# Substitutions in a minibinder against a yippee-like protein

## The starting design

The starting design was a helical minibinder of 78 residues, modelled against Protein yippee-like from flowering plants (Mesangiospermae), or possibly one domain of it. All structures and binding outcomes described here were predicted by computation, and none was measured.

Target sequence: MGRLFVLTLEGKIYSCKHCGTHLALSESIVSKSFHCRHGKAYLFSKVVNVTSGEIENRMMMTGMHTVADIFCVCCGSIVGWKYETAHEKSQKYKEGKSVLERFKISGPDGSHYWASHETHVAGSDADDV

Starting binder: QLELSEKTIEFKRKLKRFVRRYFSEDDPEYIALMAAIMRILNRQVEANGGDEELIAFVQAFADIMGLGDQPPNQRRNQ

This is the structural model for those sequences.
Amino acid sequence: MGRLFVLTLEGKIYSCKHCGTHLALSESIVSKSFHCRHGKAYLFSKVVNVTSGEIENRMMMTGMHTVADIFCVCCGSIVGWKYETAHEKSQKYKEGKSVLERFKISGPDGSHYWASHETHVAGSDADDV
Amino acid sequence: QLELSEKTIEFKRKLKRFVRRYFSEDDPEYIALMAAIMRILNRQVEANGGDEELIAFVQAFADIMGLGDQPPNQRRNQ
């Protein structure tokens, strides 16, 4: 019988959309200019309460990287990926950081329906620098 | 100085909005073109010994053009 250890964050929290597990703080966002297959994604300097899959090579628009998918520790939903290495010097700033797919997470204000009905009206999700 | 920062942020937003309006991140031709440009830019970084100014330009270019790294869903096809 194993116990699940889950960190509880304080502040502006991004959470797993499926089960509400805390994943990252808004203050850890490095860039909101990332994308996944299903839309927007955010690069975070630190993500918690995830498990990593196998490390694999992925050729991305910006070059070859090695990454591991990351999964919510509580429900097992894939929530993004973690950069292990970046082959290109211009991309090395990503190493050790993780991407959370906006579609898979709820924001600090409870905006957890990022699918077809979400509040991605240009003003609120056109976040910028 | 604050005014300069705000103008830079606004310009970046307008440029990103323009890109989104006329180019889809799901457009295969757009994806192919951006990947090719990134290969050229990264080659120039290497050819110039990892020039920090050039690296910063490449990072800014990728940010403005919305080239956050999502490959096709290849884990199902691995």

The binder's second helix laid Ile31, Met34 and Met38 against target Met61. Its Asn42, Val45 and Glu46, with Ile55, Val58 and Gln59 from the third helix, met the target stretch from Glu88 to Tyr93. Binder Lys16 and Asp63 hydrogen-bonded to target Ser33, while the loop after the third helix ran past target His35, Met60 and Trp81.

## L67R

The first variant, L67R, scored far below the starting design. Leu67, in the binder's C-terminal loop, had packed against target Met61, and with arginine there no reliable pose emerged. A charged group was probably a poor partner for the greasy methionine side chain.

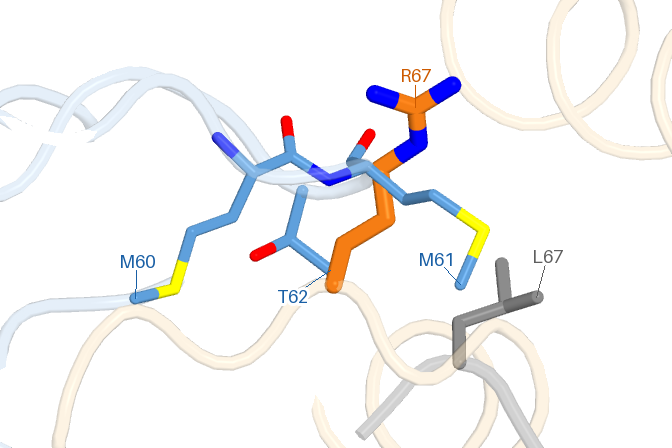
L67R overlaid on the earlier pose near target Met60, Met61 and Thr62, with the old side chain gray, the new one orange and target residues blue. Dashes in these pictures mark polar contacts in a single prediction; some don't hold up in repeat predictions, and the text doesn't count them.

## Q70W

Q70W, in the same loop, also scored far below the start. Gln70 had rested on target Trp81, whereas the tryptophan variant could not be placed with confidence. The large, rigid ring may have needed more room than the site offered.

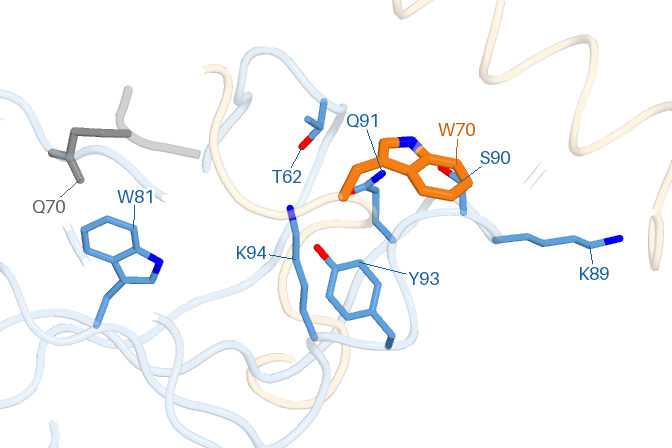
Q70W overlaid on the earlier pose, with target Trp81, Tyr93 and Lys94.

## G68D

With G68D, the binder scored far above the start, and this variant became the best design so far. Gly68 had only grazed target Ser33, Phe34 and His35. Asp68 packed on Phe34, hydrogen-bonded through its backbone to His35 and formed a salt bridge with target Lys94. These additions, including a carboxylate facing a positive charge, plausibly outweighed the loss of packing between binder Glu25 and His35.

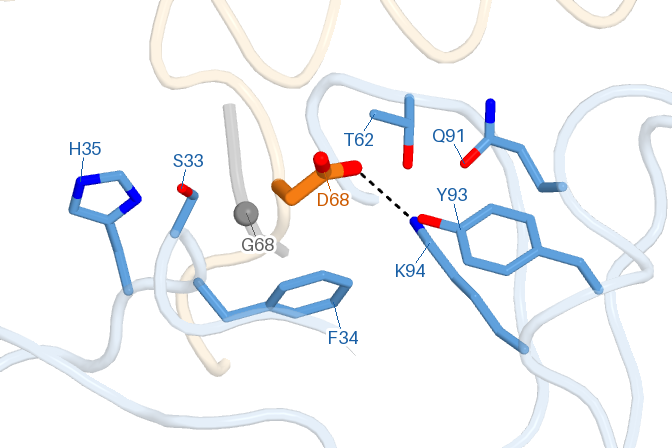
G68D beside target Phe34, His35 and Lys94.

## D69R

Made on top of G68D, D69R scored far below the best design so far. The binder's Asp69 had packed on target Met60, hydrogen-bonded to Thr62 and Tyr83, and paired with Lys94. Arginine left the pose uncertain, perhaps because it brought both bulk and a positive charge near that lysine.

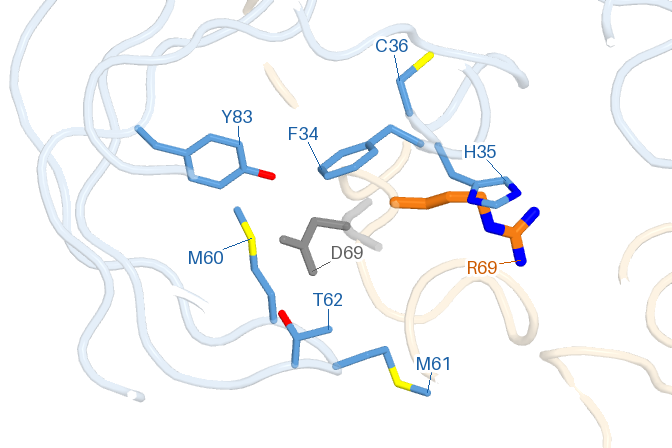
D69R overlaid on the earlier pose among target Met60, Thr62 and Tyr83.

## D69G

A different substitution at that position, D69G, scored above the G68D design and was carried forward. Glycine gave up the aspartate's polar bonds and only brushed the surrounding target residues. However, binder Gln70 gained a backbone hydrogen bond to target His35 and packing on Trp81, and Pro71 came to rest on target Met61. Removing the side chain apparently let the loop settle more favorably, while Asp68 still served Lys94.

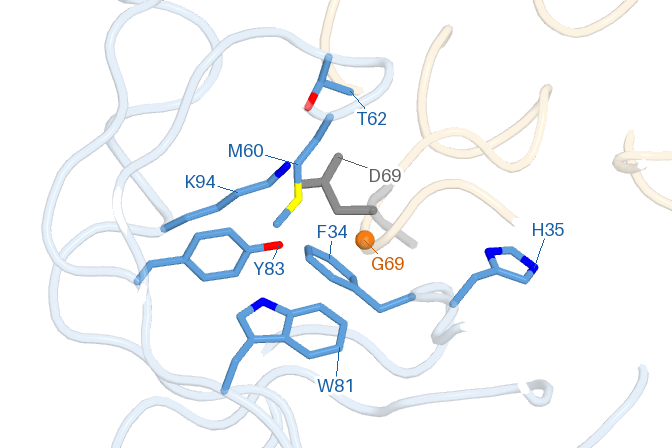
D69G near target His35, Met60, Trp81 and Tyr83.

## R75E

R75E scored about level with the best design so far and was not kept. Arg75, in the binder's tail, had made only glancing contact with target Arg37, and glutamate formed a salt bridge with it. The pairing brought no clear predicted benefit, possibly because water competes well for charges on a flexible tail.

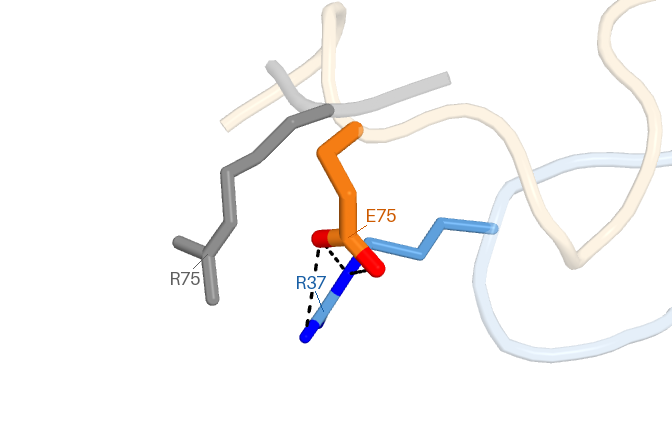
R75E beside target Arg37.

## E25R

The E25R variant scored above the best design so far and took its place. Glu25, in the loop after the binder's first helix, had by then been only skimming target His35. Arginine packed against the histidine, an arrangement that its flat guanidinium group may suit. The gain came even though binder Arg76 now lay near the like charge of target Arg37.

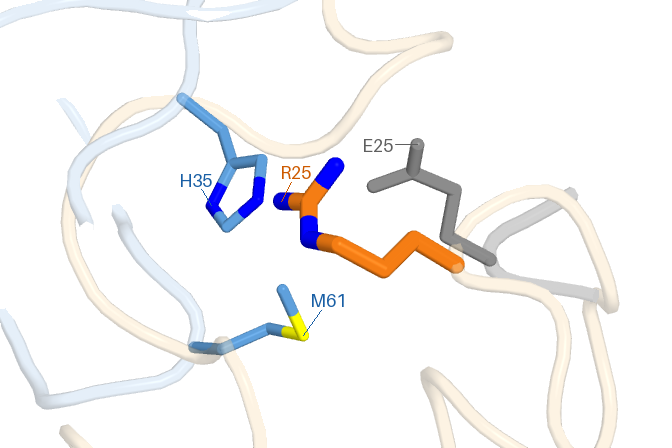
E25R with target His35 and Met61.

## P72A

Substitution P72A scored far below the best design so far, which now carried G68D, D69G and E25R. Binder Pro72 had scarcely met target Arg37, so lost contacts did not explain why the alanine variant lacked a dependable pose. The proline ring may have held the loop in shape.

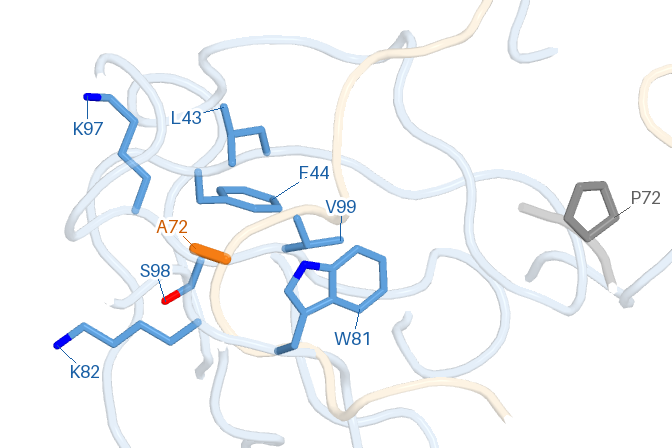
P72A overlaid on the earlier pose, with target Phe44, Trp81 and Val99.

## G69L

G69L scored far below the best design so far. Binder Gly69 had lain lightly against target Phe34, His35, Met60, Trp81 and Tyr83, yet leucine yielded no trustworthy pose in these largely nonpolar surroundings. Glycine had outdone aspartate, and both larger residues had fared badly, which suggested that space or backbone freedom mattered most here.

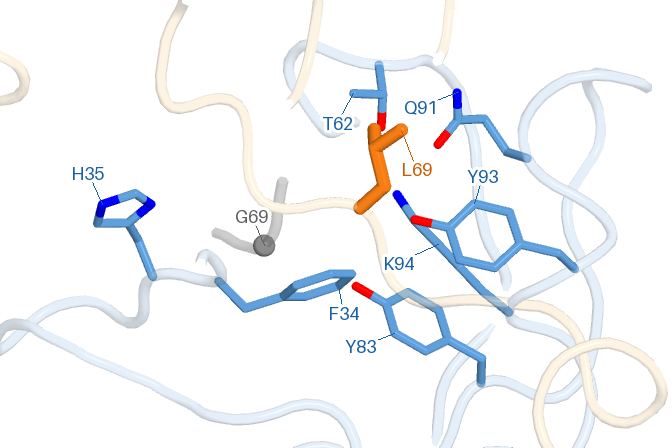
G69L overlaid on the earlier pose among target Phe34, His35 and Tyr83.

## E6D

Introducing E6D left the binder scoring roughly the same, and Glu6 was retained. Neither acid made a lasting target contact from this position in the first helix, so shortening the side chain had little to disturb.

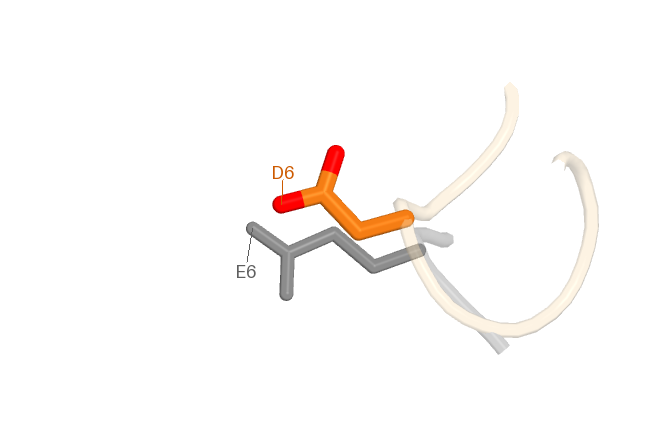
E6D, with no target residue close enough to draw.

## R13K

R13K scored on a par with the best design so far and was set aside. Arg13, also in the first helix, had no persistent partner on the target, and lysine merely grazed target Val129. The exchange preserved the charge at a peripheral position.

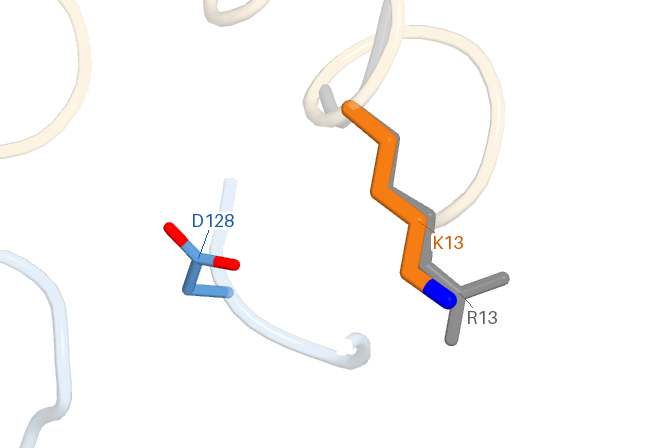
R13K near target Asp128.

## R25K

The R25K variant scored far below the best design so far. Binder Arg25 had packed on target His35, but with lysine the binding pose became unreliable. Positive charge alone therefore seemed insufficient, particularly as glutamate had been tolerated earlier. Arginine's planar tip may have been the useful feature.

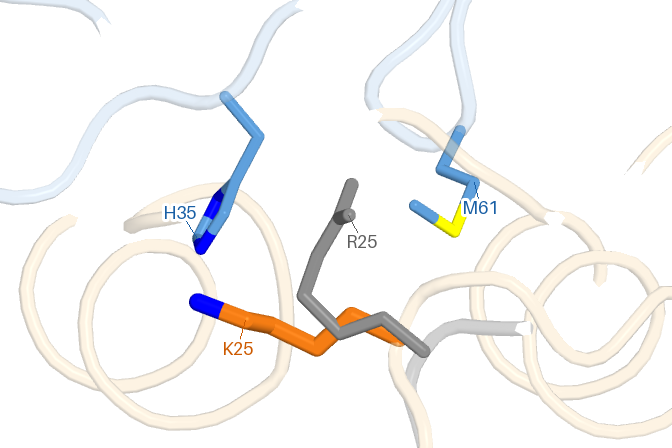
R25K overlaid on the earlier pose, with target His35 and Met61.

## G50P

With G50P, the binder scored far below the best design so far. Gly50, in the turn between the second and third helices, had only just reached target Lys89. The proline variant had no convincing pose, perhaps because its restricted backbone distorted the turn that arranged both helices.

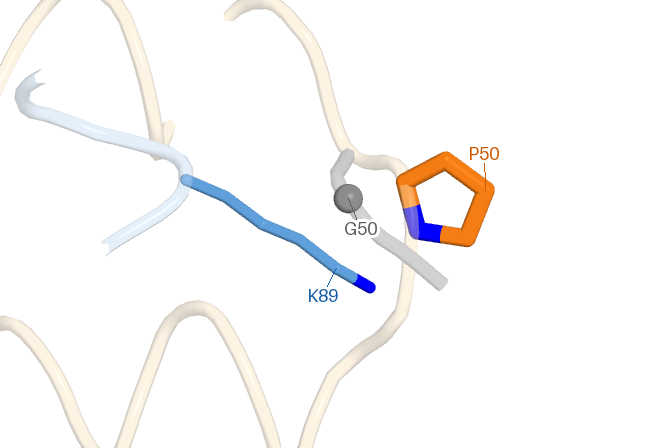
G50P beside target Lys89.

## Q74G

Q74G also scored far below the best design so far. Gln74, in the binder's tail, had hydrogen-bonded to the backbone of target Met59, whereas glycine held no stable contact. The pose shifted, and binder Gln70 lost its backbone bond to His35, suggesting that Gln74 had helped to tether the whole loop.

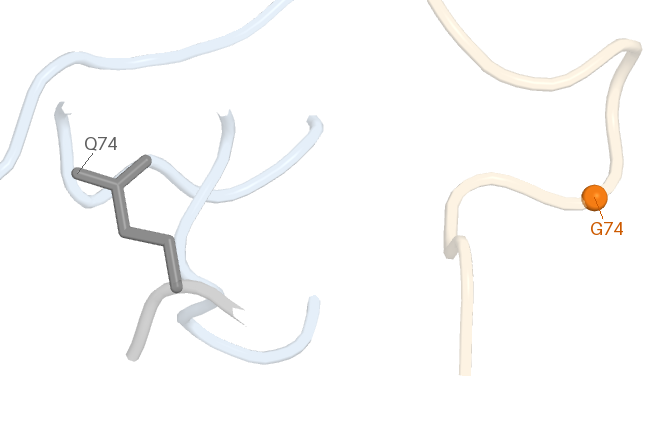
Q74G with the old binder laid onto the new pose and no target residue close enough to draw.

## D63T

The third-helix substitution D63T scored far below the best design so far. Asp63 had hydrogen-bonded to target Ser33, a link that threonine did not keep. The binder moved, separating its Ile31 from target Met61 and its Val45 from target Lys89. Threonine probably lacked the reach and accepting strength of the carboxylate.

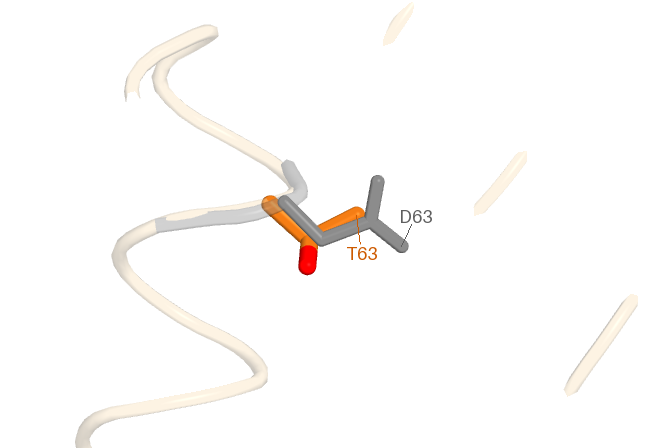
D63T with the old binder laid onto the new pose and no target residue near enough to show.

## A35M

A35M scored neither clearly above nor below the best design so far and was not adopted. Ala35, in the second helix, had been at the edge of contact with target Met61. Methionine packed on both Met59 and Met61, but this extra nonpolar contact added no evident predicted benefit.

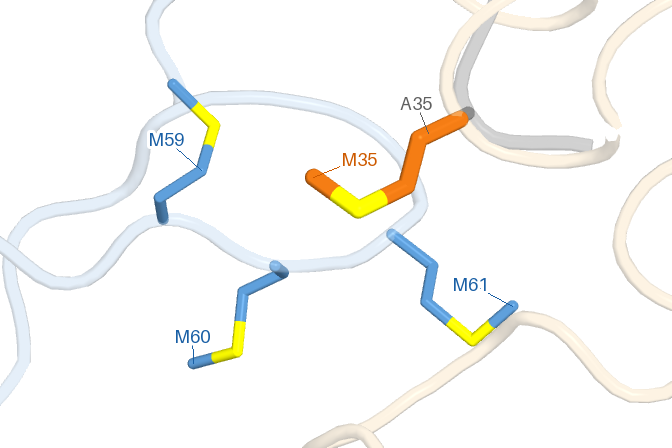
A35M against target Met59, Met60 and Met61.

## M38L

One helical turn away, M38L scored far below the best design so far. Binder Met38 had packed on target Met61 and Thr62, while leucine reached only Thr62. The pose changed, and binder Asn42 lost its hydrogen bond to the Thr62 backbone. A long, flexible side chain seemed to fit this surface better than a branched one.

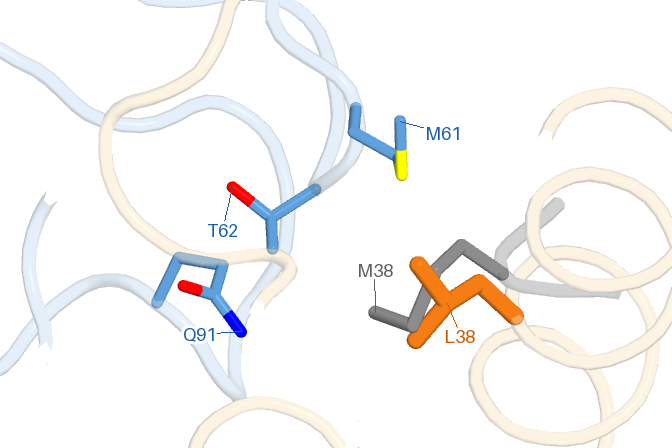
M38L with target Met61 and Thr62.

## D68N

D68N scored far below the best design so far. Binder Asp68 had engaged target Phe34, His35 and Lys94, but asparagine gave no secure pose. Since the two side chains are similar in size, the result pointed to the charge pairing with Lys94, although it did not explain why glycine had still allowed a pose in the starting design.

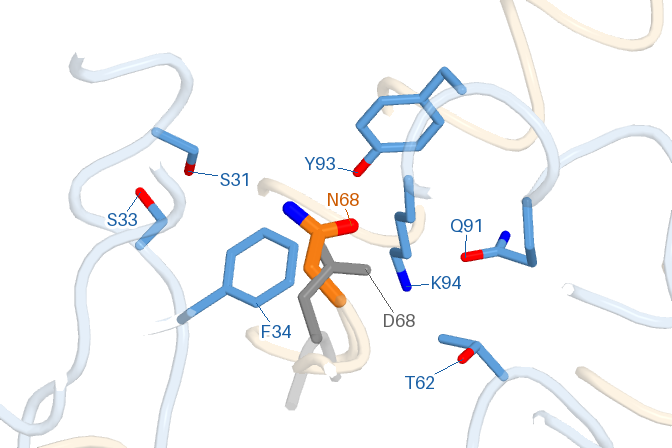
D68N overlaid on the earlier pose near target Phe34 and Lys94.

## The best design and what the target favors

The best design overall combined G68D, D69G and E25R. It scored far above the start, and its interface was predicted with confidence.

Final binder: QLELSEKTIEFKRKLKRFVRRYFSRDDPEYIALMAAIMRILNRQVEANGGDEELIAFVQAFADIMGLDGQPPNQRRNQ

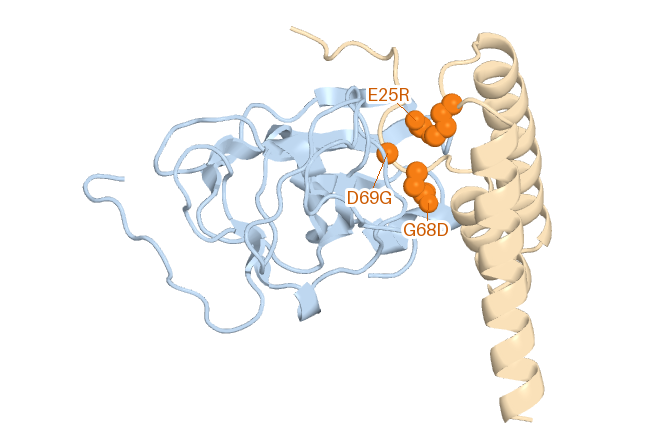
The final complex, with the target pale blue, the binder pale orange and side chains that differ from the start as orange spheres.

The predictions favored a closely fitted binder loop: Leu67 against target Met61, an aspartate at 68 facing Lys94, glycine at 69, glutamine at 70 beside Trp81, proline at 72 and Gln74 bonded to the Met59 backbone. Elsewhere they favored arginine at 25 against target His35, methionine at 38 across Met61 and Thr62, aspartate at 63 for Ser33, and glycine in the turn at 50. Binder Asn42, Val45, Glu46, Ile55, Val58 and Gln59 supplied polar bonds and packing along target Glu88 to Tyr93, though they were never varied.

Added peripheral contacts did little for predicted binding. The changes to avoid were bulk at binder positions 69 and 70, positive charge at 67, removal of the loop's proline at 72 or glutamine at 74, a rigid turn at 50, and seemingly conservative replacements at 25, 38, 63 and 68.